Designing a nanobody against bacterial DNA protection during starvation protein

The site on this target, the bacterial DNA protection during starvation protein, poses a problem of mixed chemistry. Its helices set nonpolar leucine, valine and alanine among charged side chains, and an adjoining loop exposes polar backbone. A binder has to cover the greasy patches while compensating the polar groups it shields from water.

Target sequence: MKTSIGIKDADLKKVAKLLNVLLADEHILYMKTRNAHWNVEGADFHAAHLFLESQYDELAEVIDEIAERVRTLGHYAVGTFDKYLKLTRLTESTSEKTDSQSYYKELLADHEAIAMALRADISVVEETADNGTEDFLVGLLEKHEKMAWMLRAHFIK

Starting nanobody (VHH) sequence: QVQLQESGGGLVQAGGSLRLSCTTSGFPLRIHGMSWFRQAPGEEREFVGAIDSIDEETDYADSVKGRFTISRDNAKNTFYLQMNSLKTEDTAVYYCAKGNTIFYSRDPEKNPYWGQGTQVTVSS

A model of the two together, with the target as the first chain:
């Protein structure tokens, strides 16, 4: 059944495409964070292991919220790894380092990239009647900024 | 840094065909919509066509529908314009363009990134 919520069909499609790209980004980041959680080594292992778990737990909630927003707009969420790899703006890791600092640096860069993408995405949504998605993306931006700060705090200047 | 470079322009007789290429770097082509524009002497830049990054749907100006085809090769970071049944009115400098988001725009002012352009001259 077609949505009738005061947003033009073309704009619903546009916002859904944007959200599905973001959904792909979040899955890649989620898996990179999980990988770091599993494979980190060093004297700070226990702290790093728990910290990384807290971050991917938050990303799992973000993932679900994005997919359900796509569904709310009347479109289908992307649900396959093949499509995530094709849609994502992020790059999978090629590093062989397993220390926490190396993982945190890579994850921090990804959170910052998503934050910049969210700023651009918000500008697109602002031109539509989809105030709900605009507010949603601003919320995600704040979450990524906070997660980025938590990663950044591990680096001595 | 985003870089766009057009090639493949030249002189062609009316009714002929030409394929333009836009080589890209500094961004992932596979997830960005891309546009072709053209500019005849003394005229403003005119939208020619575009391809959507995600579903690869194409959009064409009415003046070129059925004659021009847009495609891309993500592995080669190259964006193409196949021009068939060329007319003298198609004579222009052709540009590839990219916006700031994953979406293309028909509005030249919403595209901050442009190539240097390639000349297409269609003789009668």
């Amino acid at each position: 059944m077609k949505t009738s919520i005061g947003i033009k069909d073309a704009d619903l499609k546009k916002v859904a495409k944007l959200l599905n790209v973001l959904l792909a980004d979040e899955h890649i980041l989620y898996m990179k964070t999980r990988n770091a959680h599993w494979n980190v080594e060093g004297a700070d292992f226990h702290a790093a292991h728990l910290f990384l778990e807290s971050q991917y737990d938050e990303l799992a909630e973000v993932i679900d919220e994005i997919a359900e927003r796509v569904r709310t707009l009347g479109h289908y969420a992307v649900g396959t790894f093949d499509k995530y790899l094709k849609l994502t703006r992020l790059t999978e890791s090629t590093s062989e380092k397993t220390d926490s600092q190396s993982y945190y640096k890579e994850l921090l860069a990804d959170h910052e990239a998503i934050a910049m993408a969210l700023r651009a995405d918000i500008s697109v949504v602002e031109e539509t009647a989809d105030n709900g998605t605009e507010d949603f993306l601003v919320g995600l931006l704040e979450k990524h900024e906070k997660m980025a700060w938590m990663l950044r705090a591990h680096f001595i200047k | 840094q985003v870089q766009l470079q057009e090639s493949g322009g030249g002189l062609v007789q009316a009714g002929g065909s030409l394929r333009l290429s836009c080589t890209t770097s500094g961004f992932p082509l596979r997830i960005h919509g891309m546009s072709w524009f053209r500019q005849a002497p003394g005229e403003e830049r005119e939208f020619v066509g575009a391809i959507d990054s995600i579903d690869e749907e194409t959009d064409y100006a009415d003046s070129v529908k059925g004659r021009f085809t847009i495609s891309r090769d993500n592995a080669k970071n190259t964006f193409y314009l196949q021009m068939n049944s060329l007319k003298t009115e198609d004579t222009a400098v052709y540009y590839c363009a990219k916006g700031n988001t994953i979406f293309y725009s028909r509005d030249p002012e919403k595209n901050p990134y442009w190539g240097q352009g390639t000349q297409v001259t269609v003789s009668s």

Every structure and binding change here is a computer prediction, with nothing measured. Numbering is sequential along each chain and follows no antibody scheme.

The starting binder uses all three binding loops. In CDR1, Arg30 and Ile31 meet the target stretch from Lys86 to Arg89. In CDR2, Asp52, Asp55 and Glu57 pair with target Lys13 or Lys17, while Ile54 rests against target Lys17, Val21 and Leu87. In CDR3, Thr101, Ile102 and Phe103 lie on the helices, and Lys110 pairs with target Glu127. Each mutant is made from, and compared with, the best binder so far, called the working design.

1. Problem: What does D55L, in CDR2, do to binding? Solution: It is predicted to be damaging. Asp55 forms salt bridges with target Lys13 and Lys17, whereas the mutant cannot be placed reliably on the target. Leucine presumably gives too little in return for those charge pairs. The starting binder remains the working design.

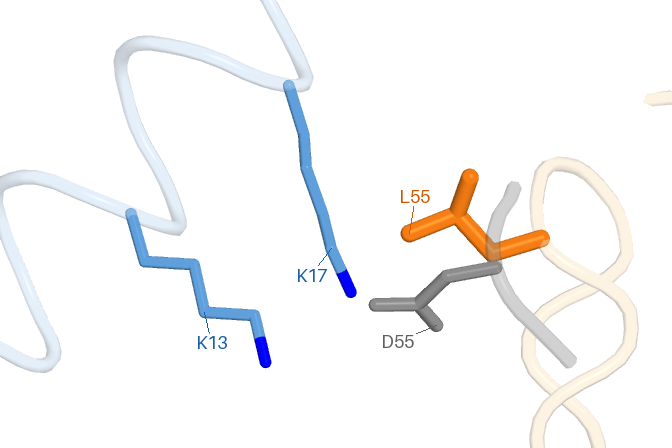
D55L beside target Lys13 and Lys17, with the old side chain gray, the new one orange and target residues blue. The close-ups each come from a single predicted structure, whose polar contacts are dashed; only those that persist from model to model count as bonds in the text.

2. Problem: How does D55T+K110Y, spanning CDR2 and CDR3, fare? Solution: This mutant is predicted to bind worse and is dropped. Neutral side chains cannot make the salt bridges of Asp55 with target Lys13 and Lys17, or of Lys110 with target Glu127. Its placement is uncertain, and either mutation could be responsible.

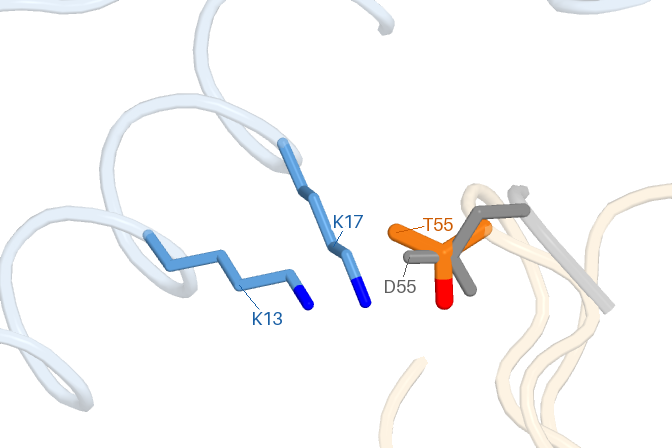
D55T near target Lys13 and Lys17, with the mutant laid onto the earlier pose.

3. Problem: What follows from I31D+N100I, in CDR1 and CDR3? Solution: The pair is predicted to be damaging and is not kept. Ile31 lies against target Leu87 and Arg89, while Asn100 only grazes target Ala120. Aspartate may be a poor substitute in that packing, but no dependable pose emerges, and its effect cannot be separated from that of N100I.

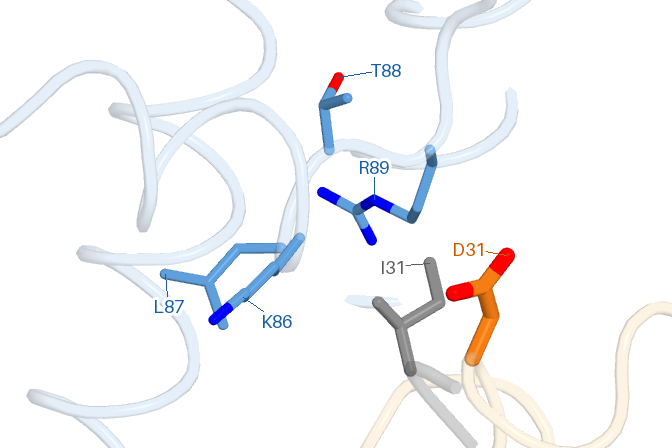
I31D beside target Lys86, Leu87, Thr88 and Arg89.

4. Problem: How does the binder respond to S53L+D55F, both in CDR2? Solution: It is predicted to bind far better, and this becomes the working design. Phe55 trades the aspartate's salt bridges for packing against target Lys17, Val21 and Leu87. A broad ring plausibly suits this patch, since most of a lysine side chain is hydrocarbon. Binder Glu57 switches from target Lys13 to Lys17, binder Asp52 loses its salt bridge, and binder Ile31 leaves target Leu87. Position 53 makes no consistent contact before or after, but it could influence loop shape, so the credit belongs to the pair.

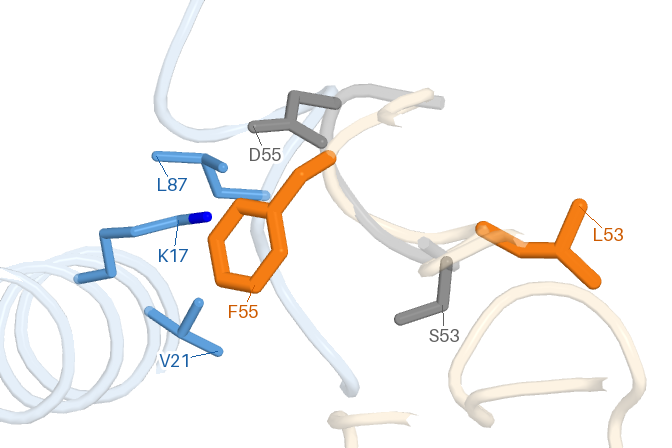
S53L+D55F with target Lys17, Val21 and Leu87, the old binder laid onto the new pose.

5. Problem: What is the effect of T101L+F103Q in CDR3? Solution: It is predicted to be severely damaging, so the working design stands. Thr101 touches target Val124, and Phe103 spans target Lys14, Leu18 and Val124. Polar glutamine may suit that surface poorly, or leucine may crowd it, but the mutant's pose is too uncertain to tell.

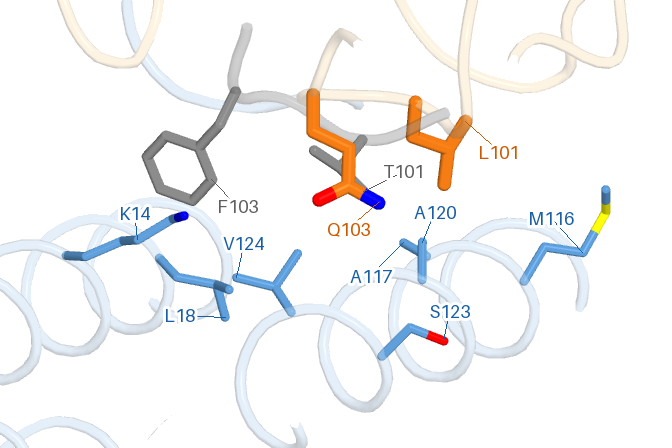
T101L+F103Q among target residues including Lys14, Leu18, Ala120 and Val124.

6. Problem: What does R30K, which keeps the positive charge in CDR1, do? Solution: It is predicted to be advantageous and is carried forward. Arg30 hydrogen-bonds to the backbone of target Lys86 and Thr88. Lys30 instead lies along target Arg89 and Leu90, makes a backbone-to-backbone hydrogen bond with the former and bonds to the backbone of the latter. The slimmer side chain may let the two loops fit together more comfortably.

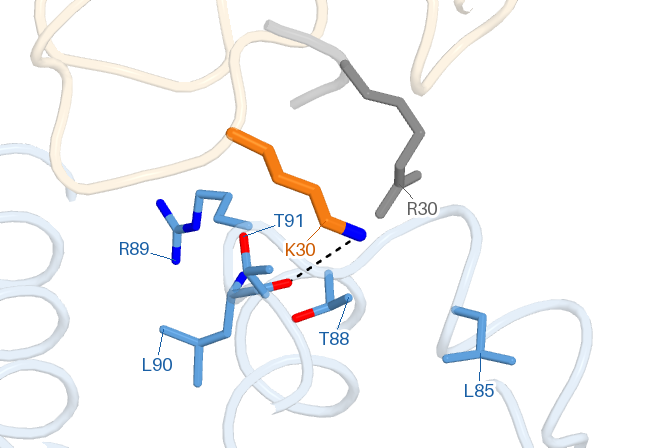
R30K with target Leu85 and Thr88 through Thr91, the old binder laid onto the new pose.

7. Problem: How does I102M+F103Y in CDR3 compare? Solution: It is predicted to bind far worse and is discarded. Ile102 contacts target Leu18, Val21 and Arg89, of which Met102 retains only Arg89. Tyr103 keeps target Val124 and hydrogen-bonds to target Asp121, but loses the phenylalanine's contacts with target Lys14 and Leu18. The new bond apparently cannot repay the nonpolar packing that the pair gives up.

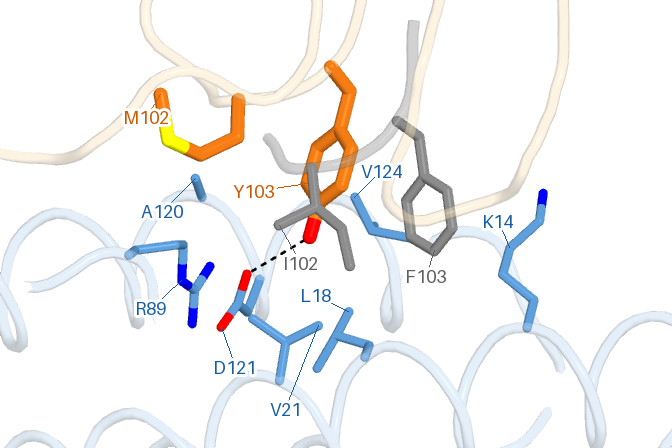
I102M+F103Y with target residues including Leu18, Val21, Arg89, Asp121 and Val124.

8. Problem: What happens with F55E in CDR2? Solution: It is predicted to be tolerated, with binding about unchanged, and the working design keeps Phe55. At this stage the ring rests only on target Lys17. Glutamate keeps that contact and adds a salt bridge. Binder Asp52 replaces Glu57 as another partner of that lysine, while binder Ile54 and Ile102 lose target Val21 and Leu18, respectively. Gains and losses seem to cancel.

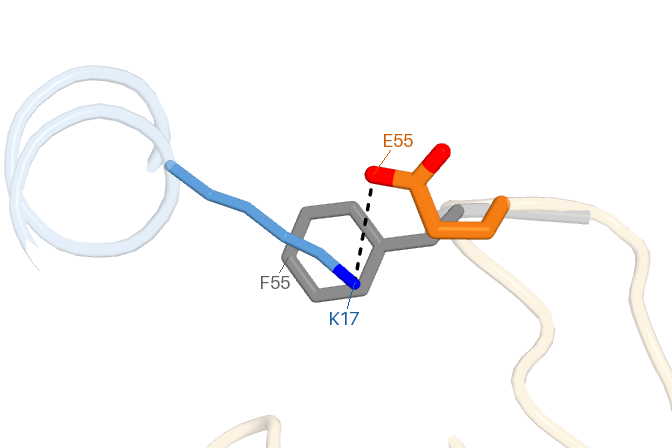
F55E beside target Lys17.

9. Problem: Where does F103P+K110H, in CDR3, leave binding? Solution: It is predicted to be far worse, and neither mutation is kept. Phe103 covers target Lys14, Leu18 and Val124, whereas Lys110 now only brushes target Glu127. Proline removes the aromatic ring and constrains the backbone, a plausible cost, although the mutant has no trustworthy pose and histidine may contribute.

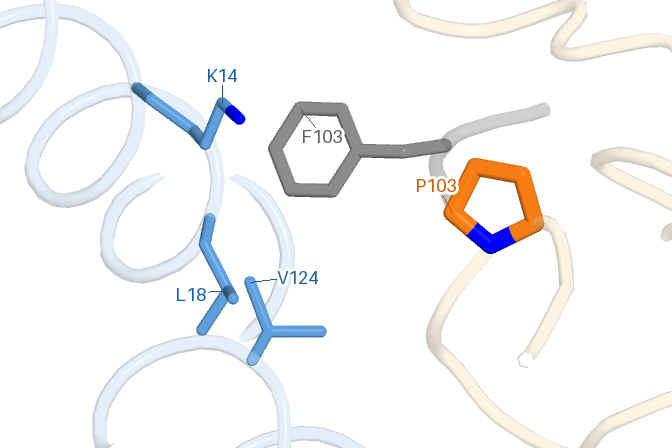
F103P with target Lys14, Leu18 and Val124.

10. Problem: What comes of K30R+F55D, restoring starting residues in CDR1 and CDR2? Solution: The pair is predicted to be strongly damaging and is set aside. The binder shifts, and Arg30 returns to the backbone of target Lys86 and Thr88, giving up the lysine's hold on target Arg89 and Leu90. Binder Leu29 also loses target Arg89 and Ala113. Asp55 forms a salt bridge with target Lys17 in place of the ring's packing, which apparently does not make up for the rearrangement.

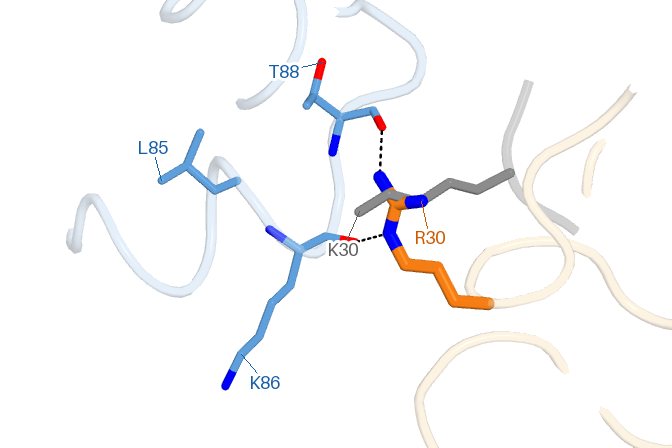
K30R with target Leu85, Lys86 and Thr88, the old binder laid onto the new pose.

11. Problem: How does T101M+F103L in CDR3 perform? Solution: This mutant is predicted to bind much worse, leaving the working design unchanged. Met101 touches target Ala120 and Val124, as threonine does. Leu103 keeps target Lys14 but loses target Leu18 and Val124. This suggests that position 103 needs reach as well as hydrophobicity, though methionine may carry its own cost.

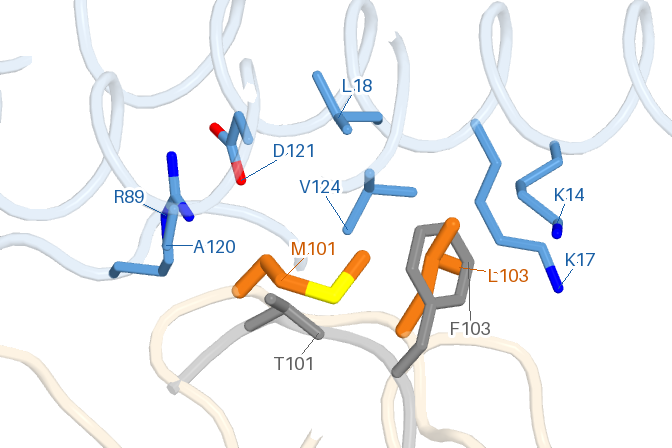
T101M+F103L with target residues including Lys14, Leu18, Ala120 and Val124.

12. Problem: What does enlarging two CDR3 neighbors with T101M+I102F do? Solution: It is predicted to be very damaging and is not adopted. Thr101 sits against target Ala120 and Val124, and Ile102 against target Leu18, Val21 and Arg89. The larger pair may not fit where these compact, branched side chains do, but there is no reliable pose to confirm this.

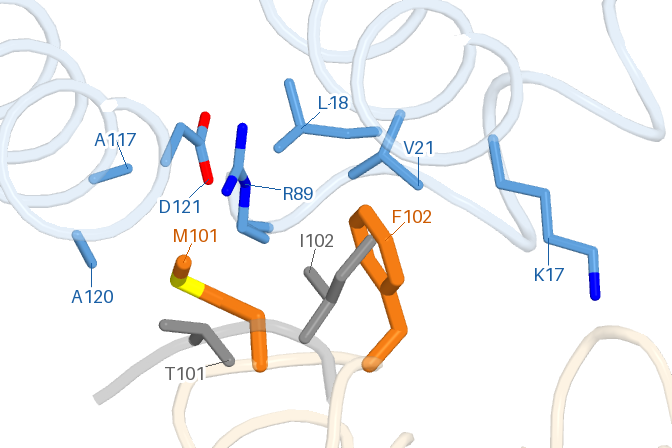
T101M+I102F with target residues including Leu18, Val21, Arg89 and Ala120.

13. Problem: What is the outcome of F55E+N111Y, in CDR2 and CDR3? Solution: The mutant is predicted to bind better and becomes the working design. Glu55 again keeps the packing against target Lys17 and adds a salt bridge. Binder Asp52 and Ile102 also engage that lysine, and binder His32 bonds to the backbone of target Leu87. Since F55E alone is neutral in the same background, N111Y appears to make the difference, at least alongside Glu55. The contacts do not explain how, as neither Asn111 nor Tyr111 consistently touches the target.

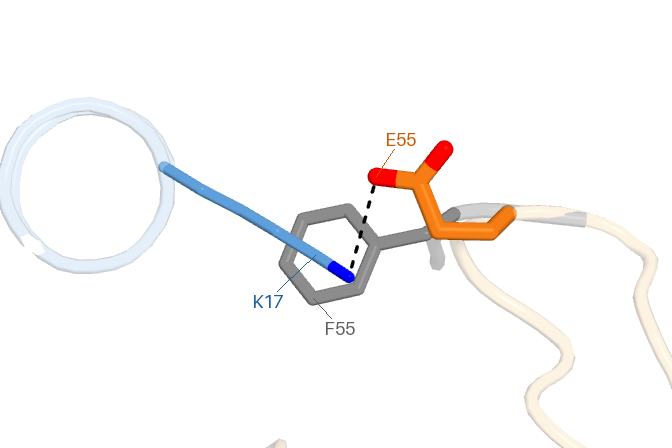
F55E next to target Lys17.

14. Problem: How does N100F+I102M in CDR3 turn out? Solution: Far worse binding is predicted, and the mutant is dropped. Phe100 rests on target Met116, where asparagine only skims target Ala120. Met102 contacts target Lys17 and Val21, just as isoleucine does. These contacts leave the loss unexplained.

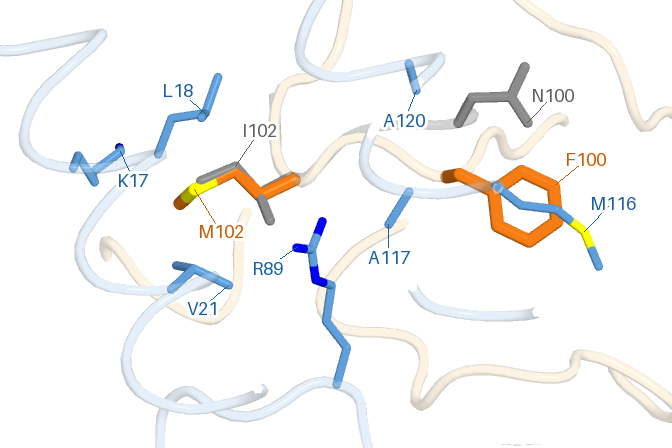
N100F+I102M with target residues including Lys17, Val21, Met116 and Ala120.

15. Problem: What does L29F+K30R do in CDR1? Solution: It is predicted to be highly damaging and is not retained. Phe29 keeps the leucine's contacts with target Arg89 and Ala113 and adds target Ala117. Arg30 holds on to target Arg89 and bonds to the backbone of target Leu85 and Thr88, but loses target Leu90. The result fits the earlier preference for lysine, although the share due to Phe29 is unknown.

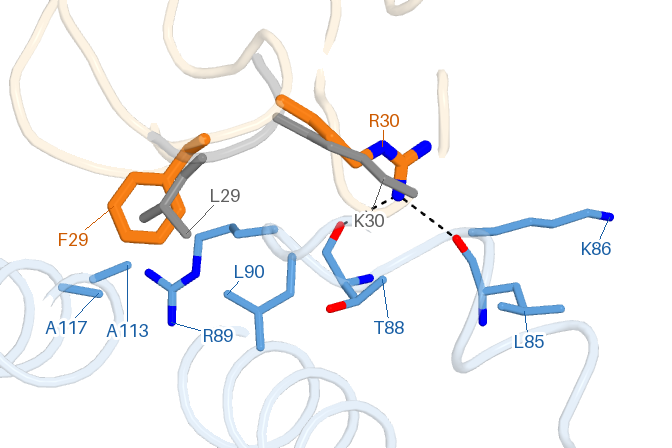
L29F+K30R with target residues including Thr88, Arg89, Leu90, Ala113 and Ala117.

16. Problem: How does K30R+E55D, conserving charge in CDR1 and CDR2, fare? Solution: It is predicted to bind worse, so Lys30 and Glu55 stay. Arg30 preserves the contacts with target Arg89 and Leu90 and adds bonds to the backbone of target Leu85 and Thr88. Asp55 engages target Lys17 as glutamate does. Farther away, binder Lys110 loses its salt bridge with target Glu127, but contacts at the mutated positions offer no clear cause.

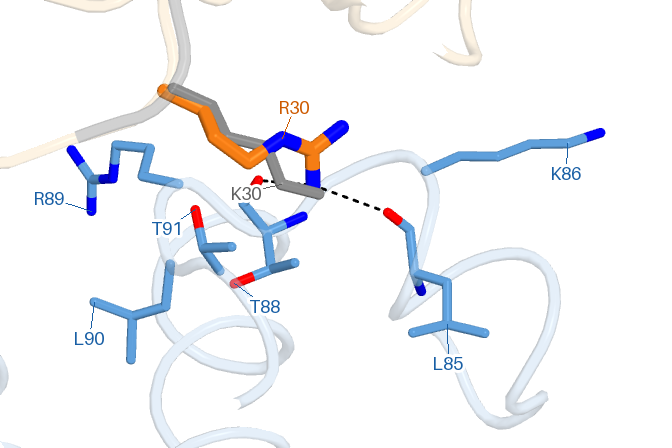
K30R with target Leu85, Lys86 and Thr88 through Thr91.

17. Problem: What results from L29Y+F103I, in CDR1 and CDR3? Solution: The pair is predicted to be damaging and is left behind. Tyr29 keeps target Arg89 but loses target Ala113. Ile103 keeps target Lys14, Lys17 and Leu18 but no longer reaches target Val124. The lost packing may outweigh gains elsewhere, such as a hydrogen bond from binder Thr101 to target Asp121.

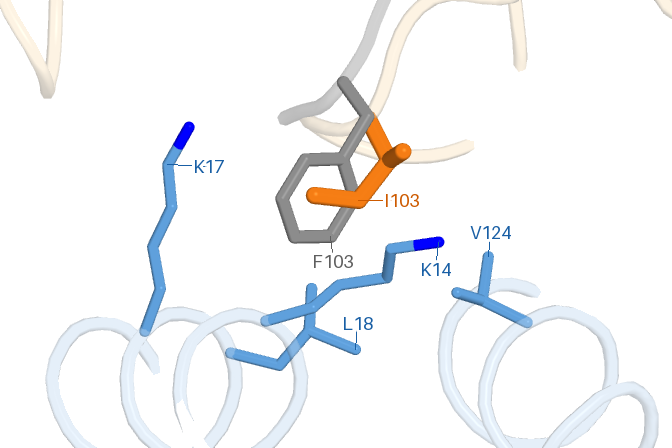
F103I with target Lys14, Lys17, Leu18 and Val124.

The best design overall is mutant 13, which carries R30K+S53L+D55E+N111Y relative to the start. It is predicted to bind far better than the starting nanobody, with moderate confidence in the modelled interface.

Final sequence: QVQLQESGGGLVQAGGSLRLSCTTSGFPLKIHGMSWFRQAPGEEREFVGAIDLIEEETDYADSVKGRFTISRDNAKNTFYLQMNSLKTEDTAVYYCAKGNTIFYSRDPEKYPYWGQGTQVTVSS

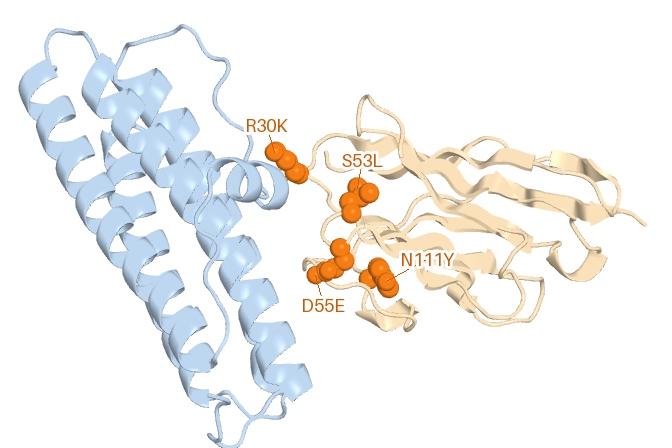
The final complex, with the target pale blue, the binder pale orange and side chains that differ from the start as orange spheres.

Against this target, the predictions favor a CDR1 that follows the exposed loop backbone. Binder Lys30 lies along target Arg89 and Leu90, binder His32 bonds to the backbone of target Leu87 and Thr88, and binder Leu29 meets target Arg89 and Ala113. Lysine is preferred to arginine at position 30, the only gain shown by a lone mutation.

In CDR2, they favor surrounding target Lys17 with packing and negative charge, supplied by binder Asp52, Ile54 and Glu55, while binder Glu56 pairs with target Lys86. Phenylalanine serves about as well as glutamate at position 55, but leucine is disfavored in the starting background. Binder Leu53 and Tyr111 accompany predicted gains without steady contacts of their own.

In CDR3, they favor compact, branched Thr101 and Ile102 on the helices, Phe103 stretching from target Lys14 and Leu18 to Val124, and Lys110 paired with target Glu127. Every mutant that replaces Phe103 or Leu29, or alters positions 100 to 102, is predicted to bind worse. Each carries two mutations, so individual blame is uncertain, but the pattern argues against adding bulk around these positions or exchanging the phenylalanine for something smaller or more polar.